Designing a minibinder against a PARP catalytic domain-containing protein from Cloeon dipterum

A tyrosine stands out from a helix of this target, a PARP catalytic domain-containing protein from Cloeon dipterum, with alanines and a cysteine beside it and arginines and lysines nearby. Every structure and binding outcome here comes from computation, and none from measurement.

Target sequence: MASSLASSSASTAGAAADNQKYGWYDGFRLTEVPQNGARFAYVKCKVADSFHIKKVFKIDNNKTWAGYKQVRERIFRECGKQWVCEKRLFLCTPDAKTVAETGFTAAMGSGIVFSVLPNQCAGFSRQGGAGSDAYALLCRVAVGHQGRHSQDSGTQVRVMNDQQAYPRYLIIY

Starting binder sequence: SEREERIDALRRRLEASFIRTRNYFQRRIAEAAKRASSPEGAAALASVKRSAQRALDRFVDLFDEFDRRYLGQ

Folding the sequences together gives this model.
Amino acid sequence: MASSLASSSASTAGAAADNQKYGWYDGFRLTEVPQNGARFAYVKCKVADSFHIKKVFKIDNNKTWAGYKQVRERIFRECGKQWVCEKRLFLCTPDAKTVAETGFTAAMGSGIVFSVLPNQCAGFSRQGGAGSDAYALLCRVAVGHQGRHSQDSGTQVRVMNDQQAYPRYLIIY
Amino acid sequence: SEREERIDALRRRLEASFIRTRNYFQRRIAEAAKRASSPEGAAALASVKRSAQRALDRFVDLFDEFDRRYLGQ
Repeated sequence: MASSLASSSASTAGAAADNQKYGWYDGFRLTEVPQNGARFAYVKCKVADSFHIKKVFKIDNNKTWAGYKQVRERIFRECGKQWVCEKRLFLCTPDAKTVAETGFTAAMGSGIVFSVLPNQCAGFSRQGGAGSDAYALLCRVAVGHQGRHSQDSGTQVRVMNDQQAYPRYLIIY
Repeated sequence: SEREERIDALRRRLEASFIRTRNYFQRRIAEAAKRASSPEGAAALASVKRSAQRALDRFVDLFDEFDRRYLGQ
């Protein structure tokens, strides 16, 4: 098994996994977040009591990140220093894996709506019976100035640009 | 290599710092929750939870910057 490096999250996996960029394809990679690690604890804190987490993957997508950086930089410039605002928001969708790979697509120009609290969107993603997998994305969202770059209702945030958010964690619940 | 060892040491320090910060806020949230039956106590609990989320977001930003700088992401 000469290629065991590609599939291995074995006993030495922590340091070796980080150094070998597991499963890179066209600038895209999912990396499982260890349940005893700091990133898992972070996601658990954000999710709170909304649902039980089965797994967390860190999303690395060079194309989506490049687009997000450009849009975020433009929004930061338009807002000035004191209005630099980036939030961490949830999108629960059965399409979460596709979004992780290809980015967001706002249907018919209506924008993309994120939930501030995951319990407000958790039911939208499950398509099978009880116990089947459901999916959420914890995203970085460049919200900028309310009314100009985003619309914030208190429980949801709408942005109009497909590149105004970056899906950072894929959560299976 | 020595560089890889230094990078791993820095990562471990960041993770330890995150864990200490999470534990600190878990204690503060638990303490605030004991008083949450009053409107003032509930507001204090909400405020501590918001502070915790902001602090943890900052640490994850540091992890993201670390990954981009040293892991090519």

The binder has 73 residues. Its first helix lies against the target's Ala38, Ala41, Tyr42 and Cys45, while its second crosses the same tyrosine and extends toward the target's Arg88, Arg140 and Arg168. Each round makes swaps in the working design, the best binder so far.

What would you expect Arg11Trp/Ile19Phe/Asp61Asn to do to binding? The prediction is that it weakens, so the starting design stays. On the binder's first helix, two previously idle positions engage: Trp11 rests on target Arg39, and Phe19 on target Asn36 and Gly37. On the second, Asn61 loses the aspartate's salt bridge to target Arg88. The binder also docks differently, and no single swap can be blamed.

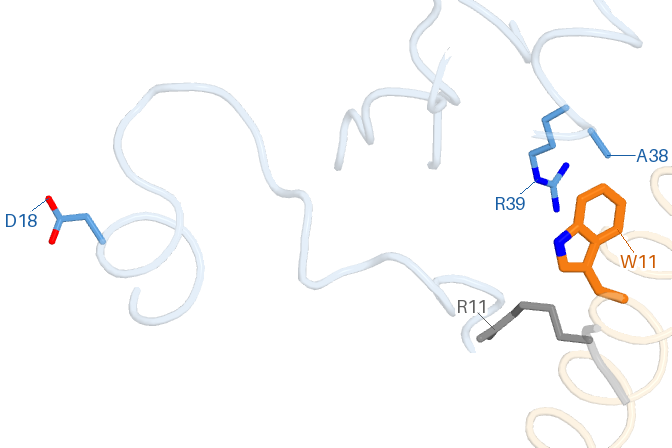
Arg11Trp is shown with the old side chain gray, the new one orange, and target Asp18, Ala38 and Arg39 blue. These views use one predicted model apiece and draw its polar contacts as dashes; the description keeps to bonds found in a majority of the models.

What does Gln53Asn do to affinity for the target? It raises predicted affinity greatly and enters the working design. Both amides hydrogen-bond from the second helix to target Lys46, while elsewhere binder Arg68 is no longer close to the like charge of target Arg140. The shorter side chain may let the helix settle more comfortably, but the contacts do not explain so large a gain.

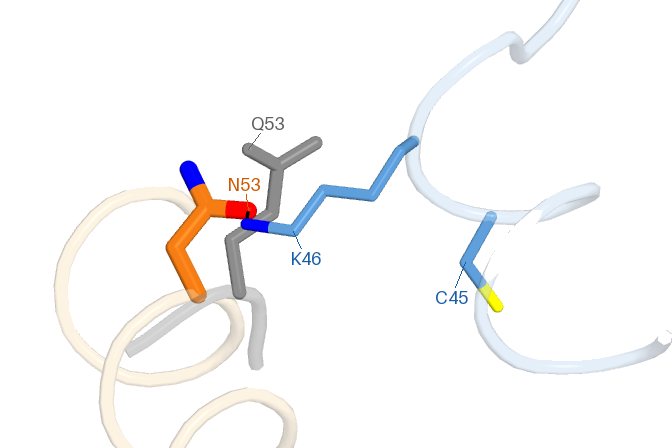
Gln53Asn is shown with target Cys45 and Lys46.

What verdict would you give Arg22Ile/Asn53Phe/Leu56Phe? Neutral: modelled binding is about flat, and the swaps are dropped. Binder position 22 moves from target Cys45 to Ala38 and Ala41. Phe53 trades the hydrogen bond for packing against target Cys45 and Lys46, and Phe56 keeps target Tyr42 but leaves Cys45. The binder shifts, and the gains and losses may cancel.

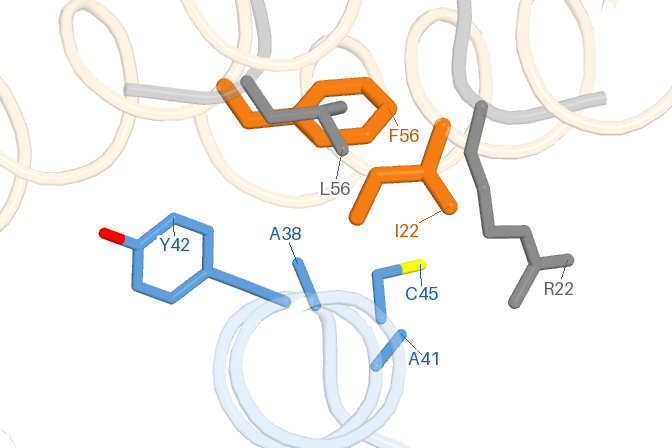
Arg22Ile and Leu56Phe appear with target Ala38, Ala41, Tyr42 and Cys45.

How would you expect binding to respond to Asp8Met/Glu15Val/Phe18Tyr? It is predicted to weaken sharply, and the working design stands. Binder position 8 has no stable contact either way, and Val15 loses the glutamate's touch on target Ala38. Where Phe18 covers target Ala38, Ala41 and Tyr42, Tyr18 reaches only Ala38. A hydroxyl may suit this nonpolar patch poorly, though that swap is not tested alone.

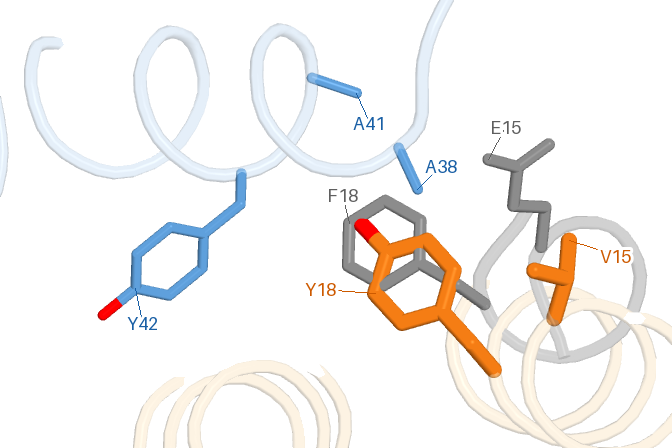
Phe18Tyr and Glu15Val are drawn with target Ala38, Ala41 and Tyr42.

What happens to affinity with Phe18Ile/Asp57Tyr/Asp61Glu? Computed affinity falls, so the set is discarded. In a different docking arrangement, Ile18 retains only target Ala38. Tyr57 meets target Cys45 in place of the aspartate's partners Tyr42, Lys46 and Arg88, and Glu61 loses the salt bridge to target Arg88. Nonpolar and charged contacts suffer together, leaving the cause open.

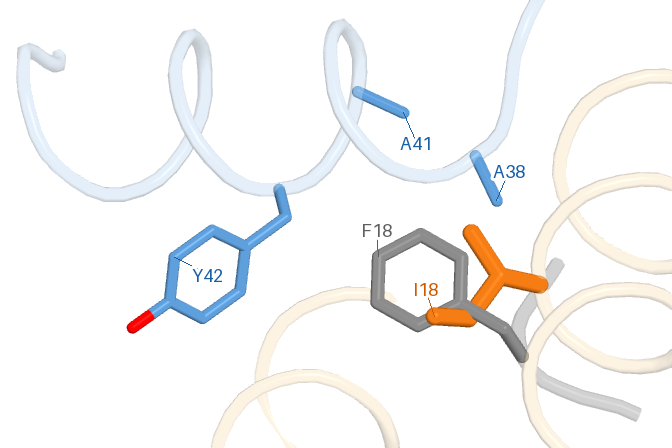
Phe18Ile is shown with target Ala38, Ala41 and Tyr42.

How would you judge Phe63Thr? Strongly unfavourable: predicted binding drops a long way, and phenylalanine stays. From the second helix, the ring lies against target Ala38, whereas threonine only grazes target Arg39, and the binder shifts. A small, polar, branched side chain probably cannot fill this space, and it is also a poorer helix former.

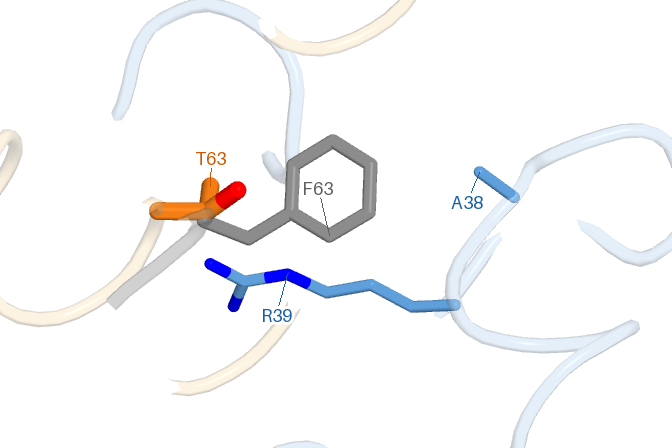
Phe63Thr appears with target Ala38 and Arg39.

What, if anything, should Asp61Glu alone do to binding? It weakens modelled binding severely and is rejected. Binder Asp61 forms a salt bridge with target Arg88. Glutamate keeps it and adds one to target Arg140, but also comes near the negative charge of target Glu86. That repulsion, or the cost of ordering a longer side chain, may outweigh the added pairing.

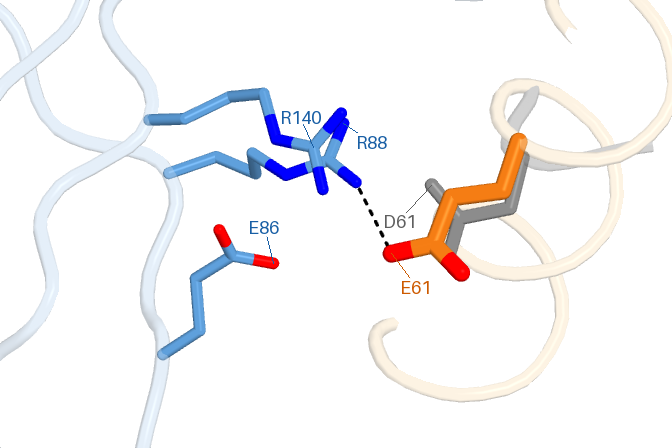
Asp61Glu is drawn with target Glu86, Arg88 and Arg140.

What does Phe63Leu do to affinity? It leaves predicted affinity about where it is, and the working design keeps phenylalanine. Leucine leans on target Arg39 instead of Ala38. Set beside the threonine result, this suggests that binder position 63 needs nonpolar bulk, which need not be aromatic.

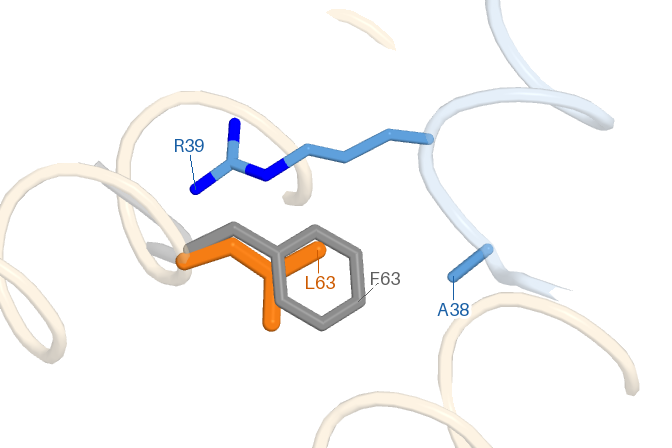
Phe63Leu is shown with target Ala38 and Arg39.

What is your verdict on Glu15Asp/Asp57Glu/Asp64Asn? Very unfavourable: computed binding goes far down, and nothing is kept. Beforehand, binder Glu15 touches target Ala38, Asp57 engages target Tyr42, Lys46 and Arg88, and Asp64 pairs with target Arg39, Arg140 and Arg168. Afterward the binder cannot be placed reliably, so there are no new contacts to explain the loss.

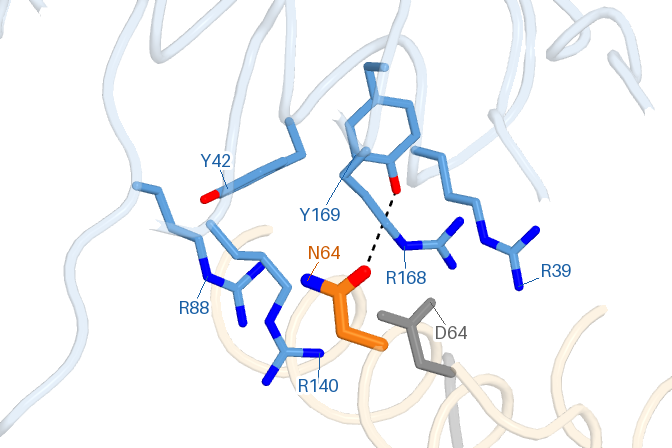
Asp64Asn appears with target Arg39, Tyr42, Arg88, Arg140, Arg168 and Tyr169.

What would you expect from Ile19Phe by itself? Binding is predicted to strengthen, and the swap joins the working design. Isoleucine has no lasting contact from the first helix, but phenylalanine reaches target Gly37, Ala38 and Ala41. These small residues probably offer a shallow surface that a broad ring can cover. The same swap belongs to the opening round's losing set, showing how a combination can hide a useful change.

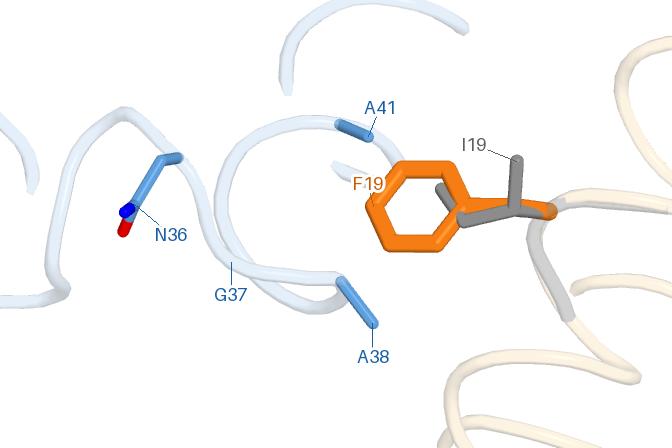
Ile19Phe is drawn with target Asn36, Gly37, Ala38 and Ala41.

How does Asp57Gly affect affinity? It reduces modelled affinity steeply, so aspartate remains. Binder Asp57 hydrogen-bonds to target Tyr42, pairs with Lys46 and rests against Arg88, while glycine merely brushes Tyr42. The bond from binder Asn53 to target Lys46 disappears too. The aspartate seems to organize a polar network, and glycine may loosen the helix as well.

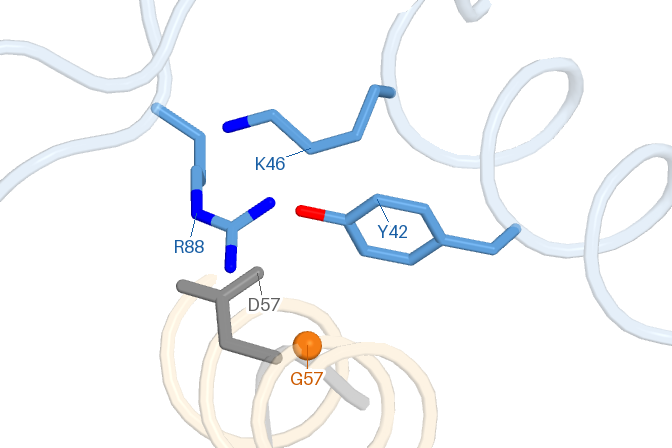
Asp57Gly is shown with target Tyr42, Lys46 and Arg88.

How would you rate Asp61Asn on its own? Neutral: predicted binding hardly moves, and the swap is not adopted. Salt bridges to target Arg88 and Arg140 give way to a hydrogen bond to Arg88. Since the similarly sized amide is tolerated and the longer glutamate is not, length appears to matter more than charge at binder position 61.

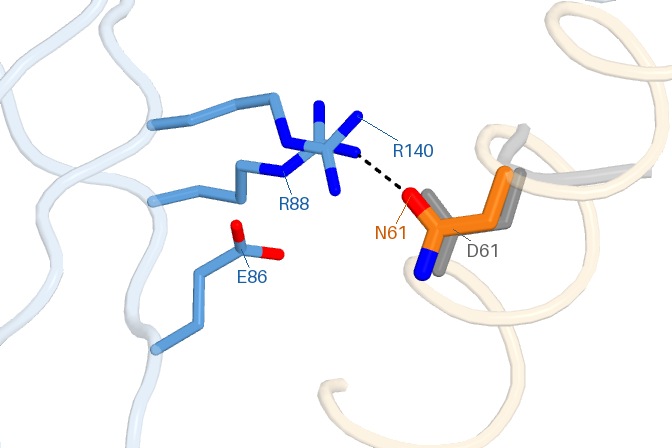
Asp61Asn appears with target Glu86, Arg88 and Arg140.

What should Phe19Thr do to the strength of binding? The prediction is weaker binding, and phenylalanine is retained. The ring's packing against target Gly37, Ala38 and Ala41 vanishes, and threonine finds no stable partner. Like isoleucine, it is probably too short to span the gap.

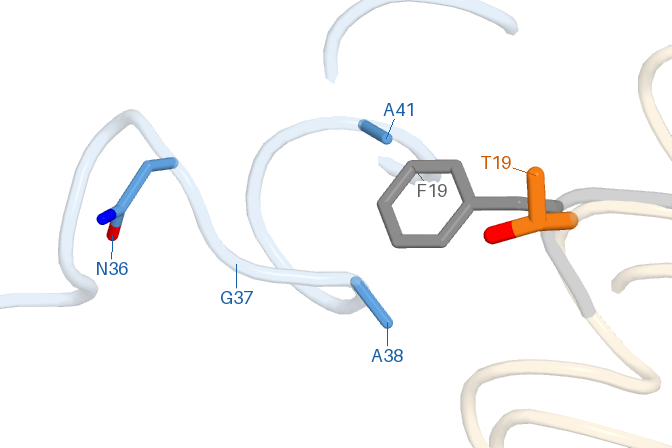
Phe19Thr is drawn with target Asn36, Gly37, Ala38 and Ala41.

What does Asn53Asp do to affinity? It leaves computed affinity essentially alone, so asparagine stays. The hydrogen bond to target Lys46 becomes a salt bridge from a side chain of the same length. The added attraction may be offset by the cost of drawing a charged group out of water.

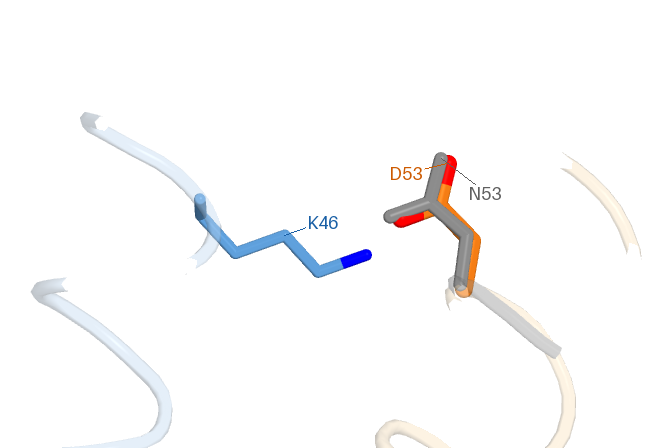
Asn53Asp is shown with target Lys46.

What verdict would you give Arg11Gln/Val60Gly/Gln73Ser? Favourable: predicted binding goes up, and all three swaps enter the working design. Binder positions 11 and 73 previously lack stable contacts. Now Gln11 hydrogen-bonds to target Arg39, which an arginine would tend to repel, and the terminal Ser73 bonds to target Lys58 and, through its backbone, Arg168. Gly60 exchanges valine's packing on target Tyr42 for a backbone hydrogen bond to target Arg88.

The binder also shifts, so that its Glu15 pairs with target Arg39 and its Asp57 bonds to the backbone of target Arg88 instead of to Tyr42. The credit belongs to the set as a whole.

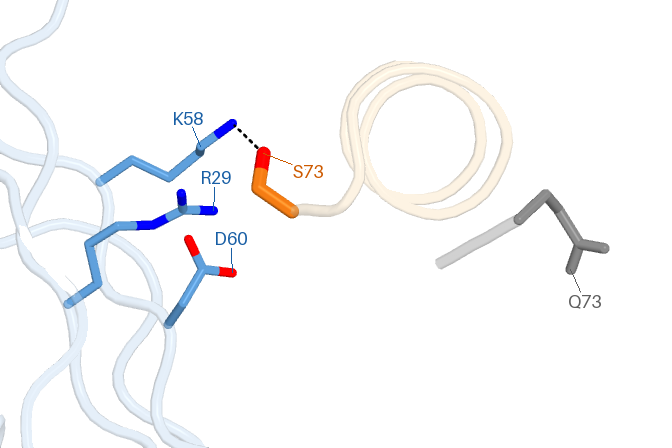
Gln73Ser appears with target Arg29, Lys58 and Asp60, with the old binder laid onto the new pose.

What would you expect Asp64Tyr to do to binding? It weakens modelled binding and is set aside. From the second helix, Asp64 forms salt bridges with target Arg88, Arg140 and Arg168, whereas tyrosine only lies against Arg168. The hydrogen bonds from binder Asp57 and Gly60 to target Arg88 also go. A compact acid probably suits this positive cluster better than a bulky neutral ring.

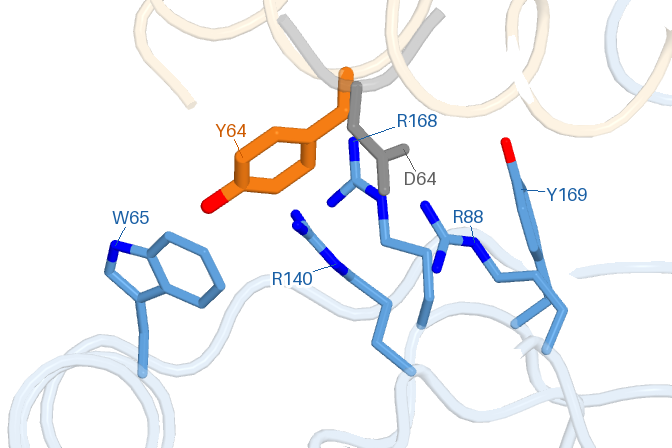
Asp64Tyr is drawn with target Trp65, Arg88, Arg140, Arg168 and Tyr169.

What happens to affinity with Phe19Ser/Asp61Ala/Phe63Leu? Predicted affinity falls, and the working design is unchanged. Ser19 loses the ring's hold on target Ala38 and Ala41, and Ala61 gives up the salt bridge to target Arg88. Leu63 keeps target Arg39 and Tyr42 but leaves Ala38. Earlier single swaps make binder position 19 a plausible contributor, though this round cannot separate the three.

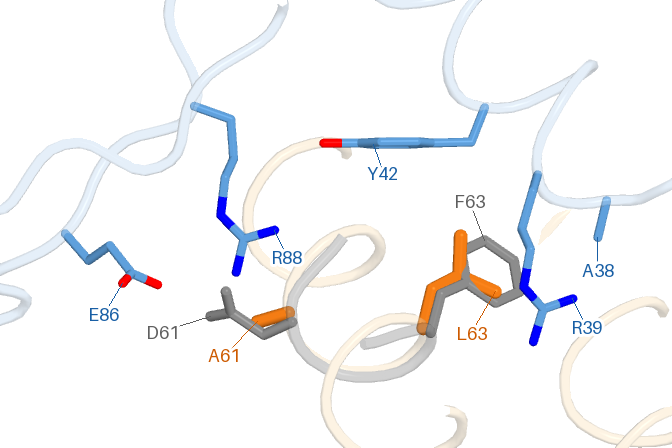
Phe63Leu and Asp61Ala are shown with target Ala38, Arg39, Tyr42, Glu86 and Arg88.

How would you judge Asp64Asn alone? Unfavourable: computed binding goes down, and aspartate is kept. Asparagine touches and hydrogen-bonds to target Arg168, but the salt bridges to the arginine cluster are gone, as are the hydrogen bonds from binder Asp57 and Gly60 to target Arg88. With both a similarly sized amide and tyrosine falling short, binder position 64 appears to need the negative charge itself.

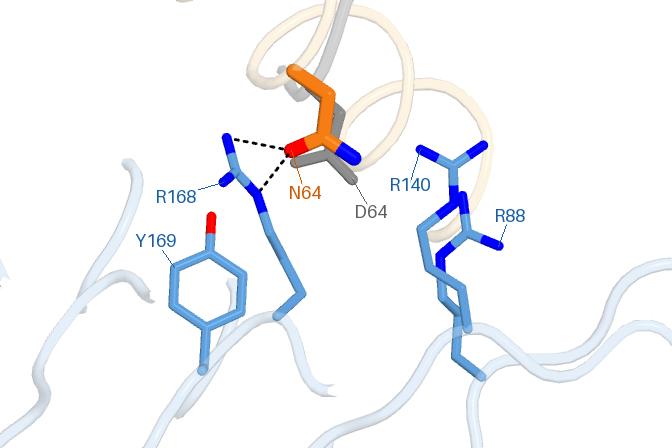
Asp64Asn appears with target Arg88, Arg140, Arg168 and Tyr169.

The best design overall carries Arg11Gln/Ile19Phe/Gln53Asn/Val60Gly/Gln73Ser. It is predicted to bind far better than the starting design, and its interface is modelled with confidence.

Final binder sequence: SEREERIDALQRRLEASFFRTRNYFQRRIAEAAKRASSPEGAAALASVKRSANRALDRFGDLFDEFDRRYLGS

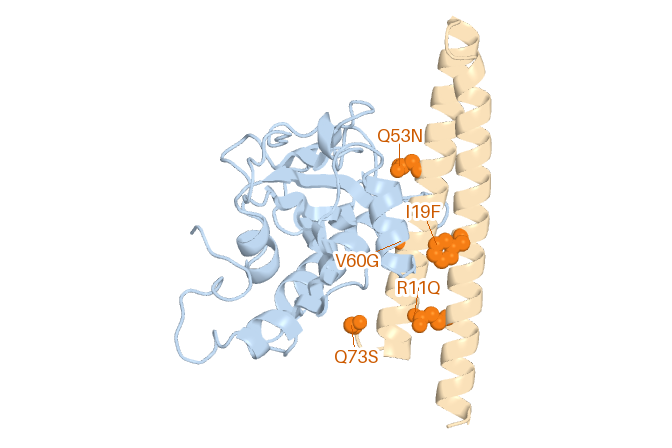
The whole final complex shows the target in pale blue, the binder in pale orange, and the side chains that differ from the start as orange spheres.

The predictions favor a binder that covers the target helix from Ala38 to Cys45 with large nonpolar side chains. Binder Phe18, Phe19, Leu56 and Phe63 do this. Single swaps support a ring at position 19 and either phenylalanine or leucine at 63, while the case for Phe18 rests on combined swaps.

Against the target's lysines and arginines, the predictions favor short polar side chains on the binder: asparagine or aspartate at 53 for target Lys46, aspartate at 57 for target Lys46 and Arg88, aspartate or asparagine at 61 for target Arg88, and aspartate at 64 for target Arg88, Arg140 and Arg168. Binder Gln11, Gly60 and Ser73 are favored as a group. The choices to avoid, by the same predictions, are threonine at 19 or 63, glutamine at 53, glycine at 57, glutamate at 61, and loss of the negative charge at 64.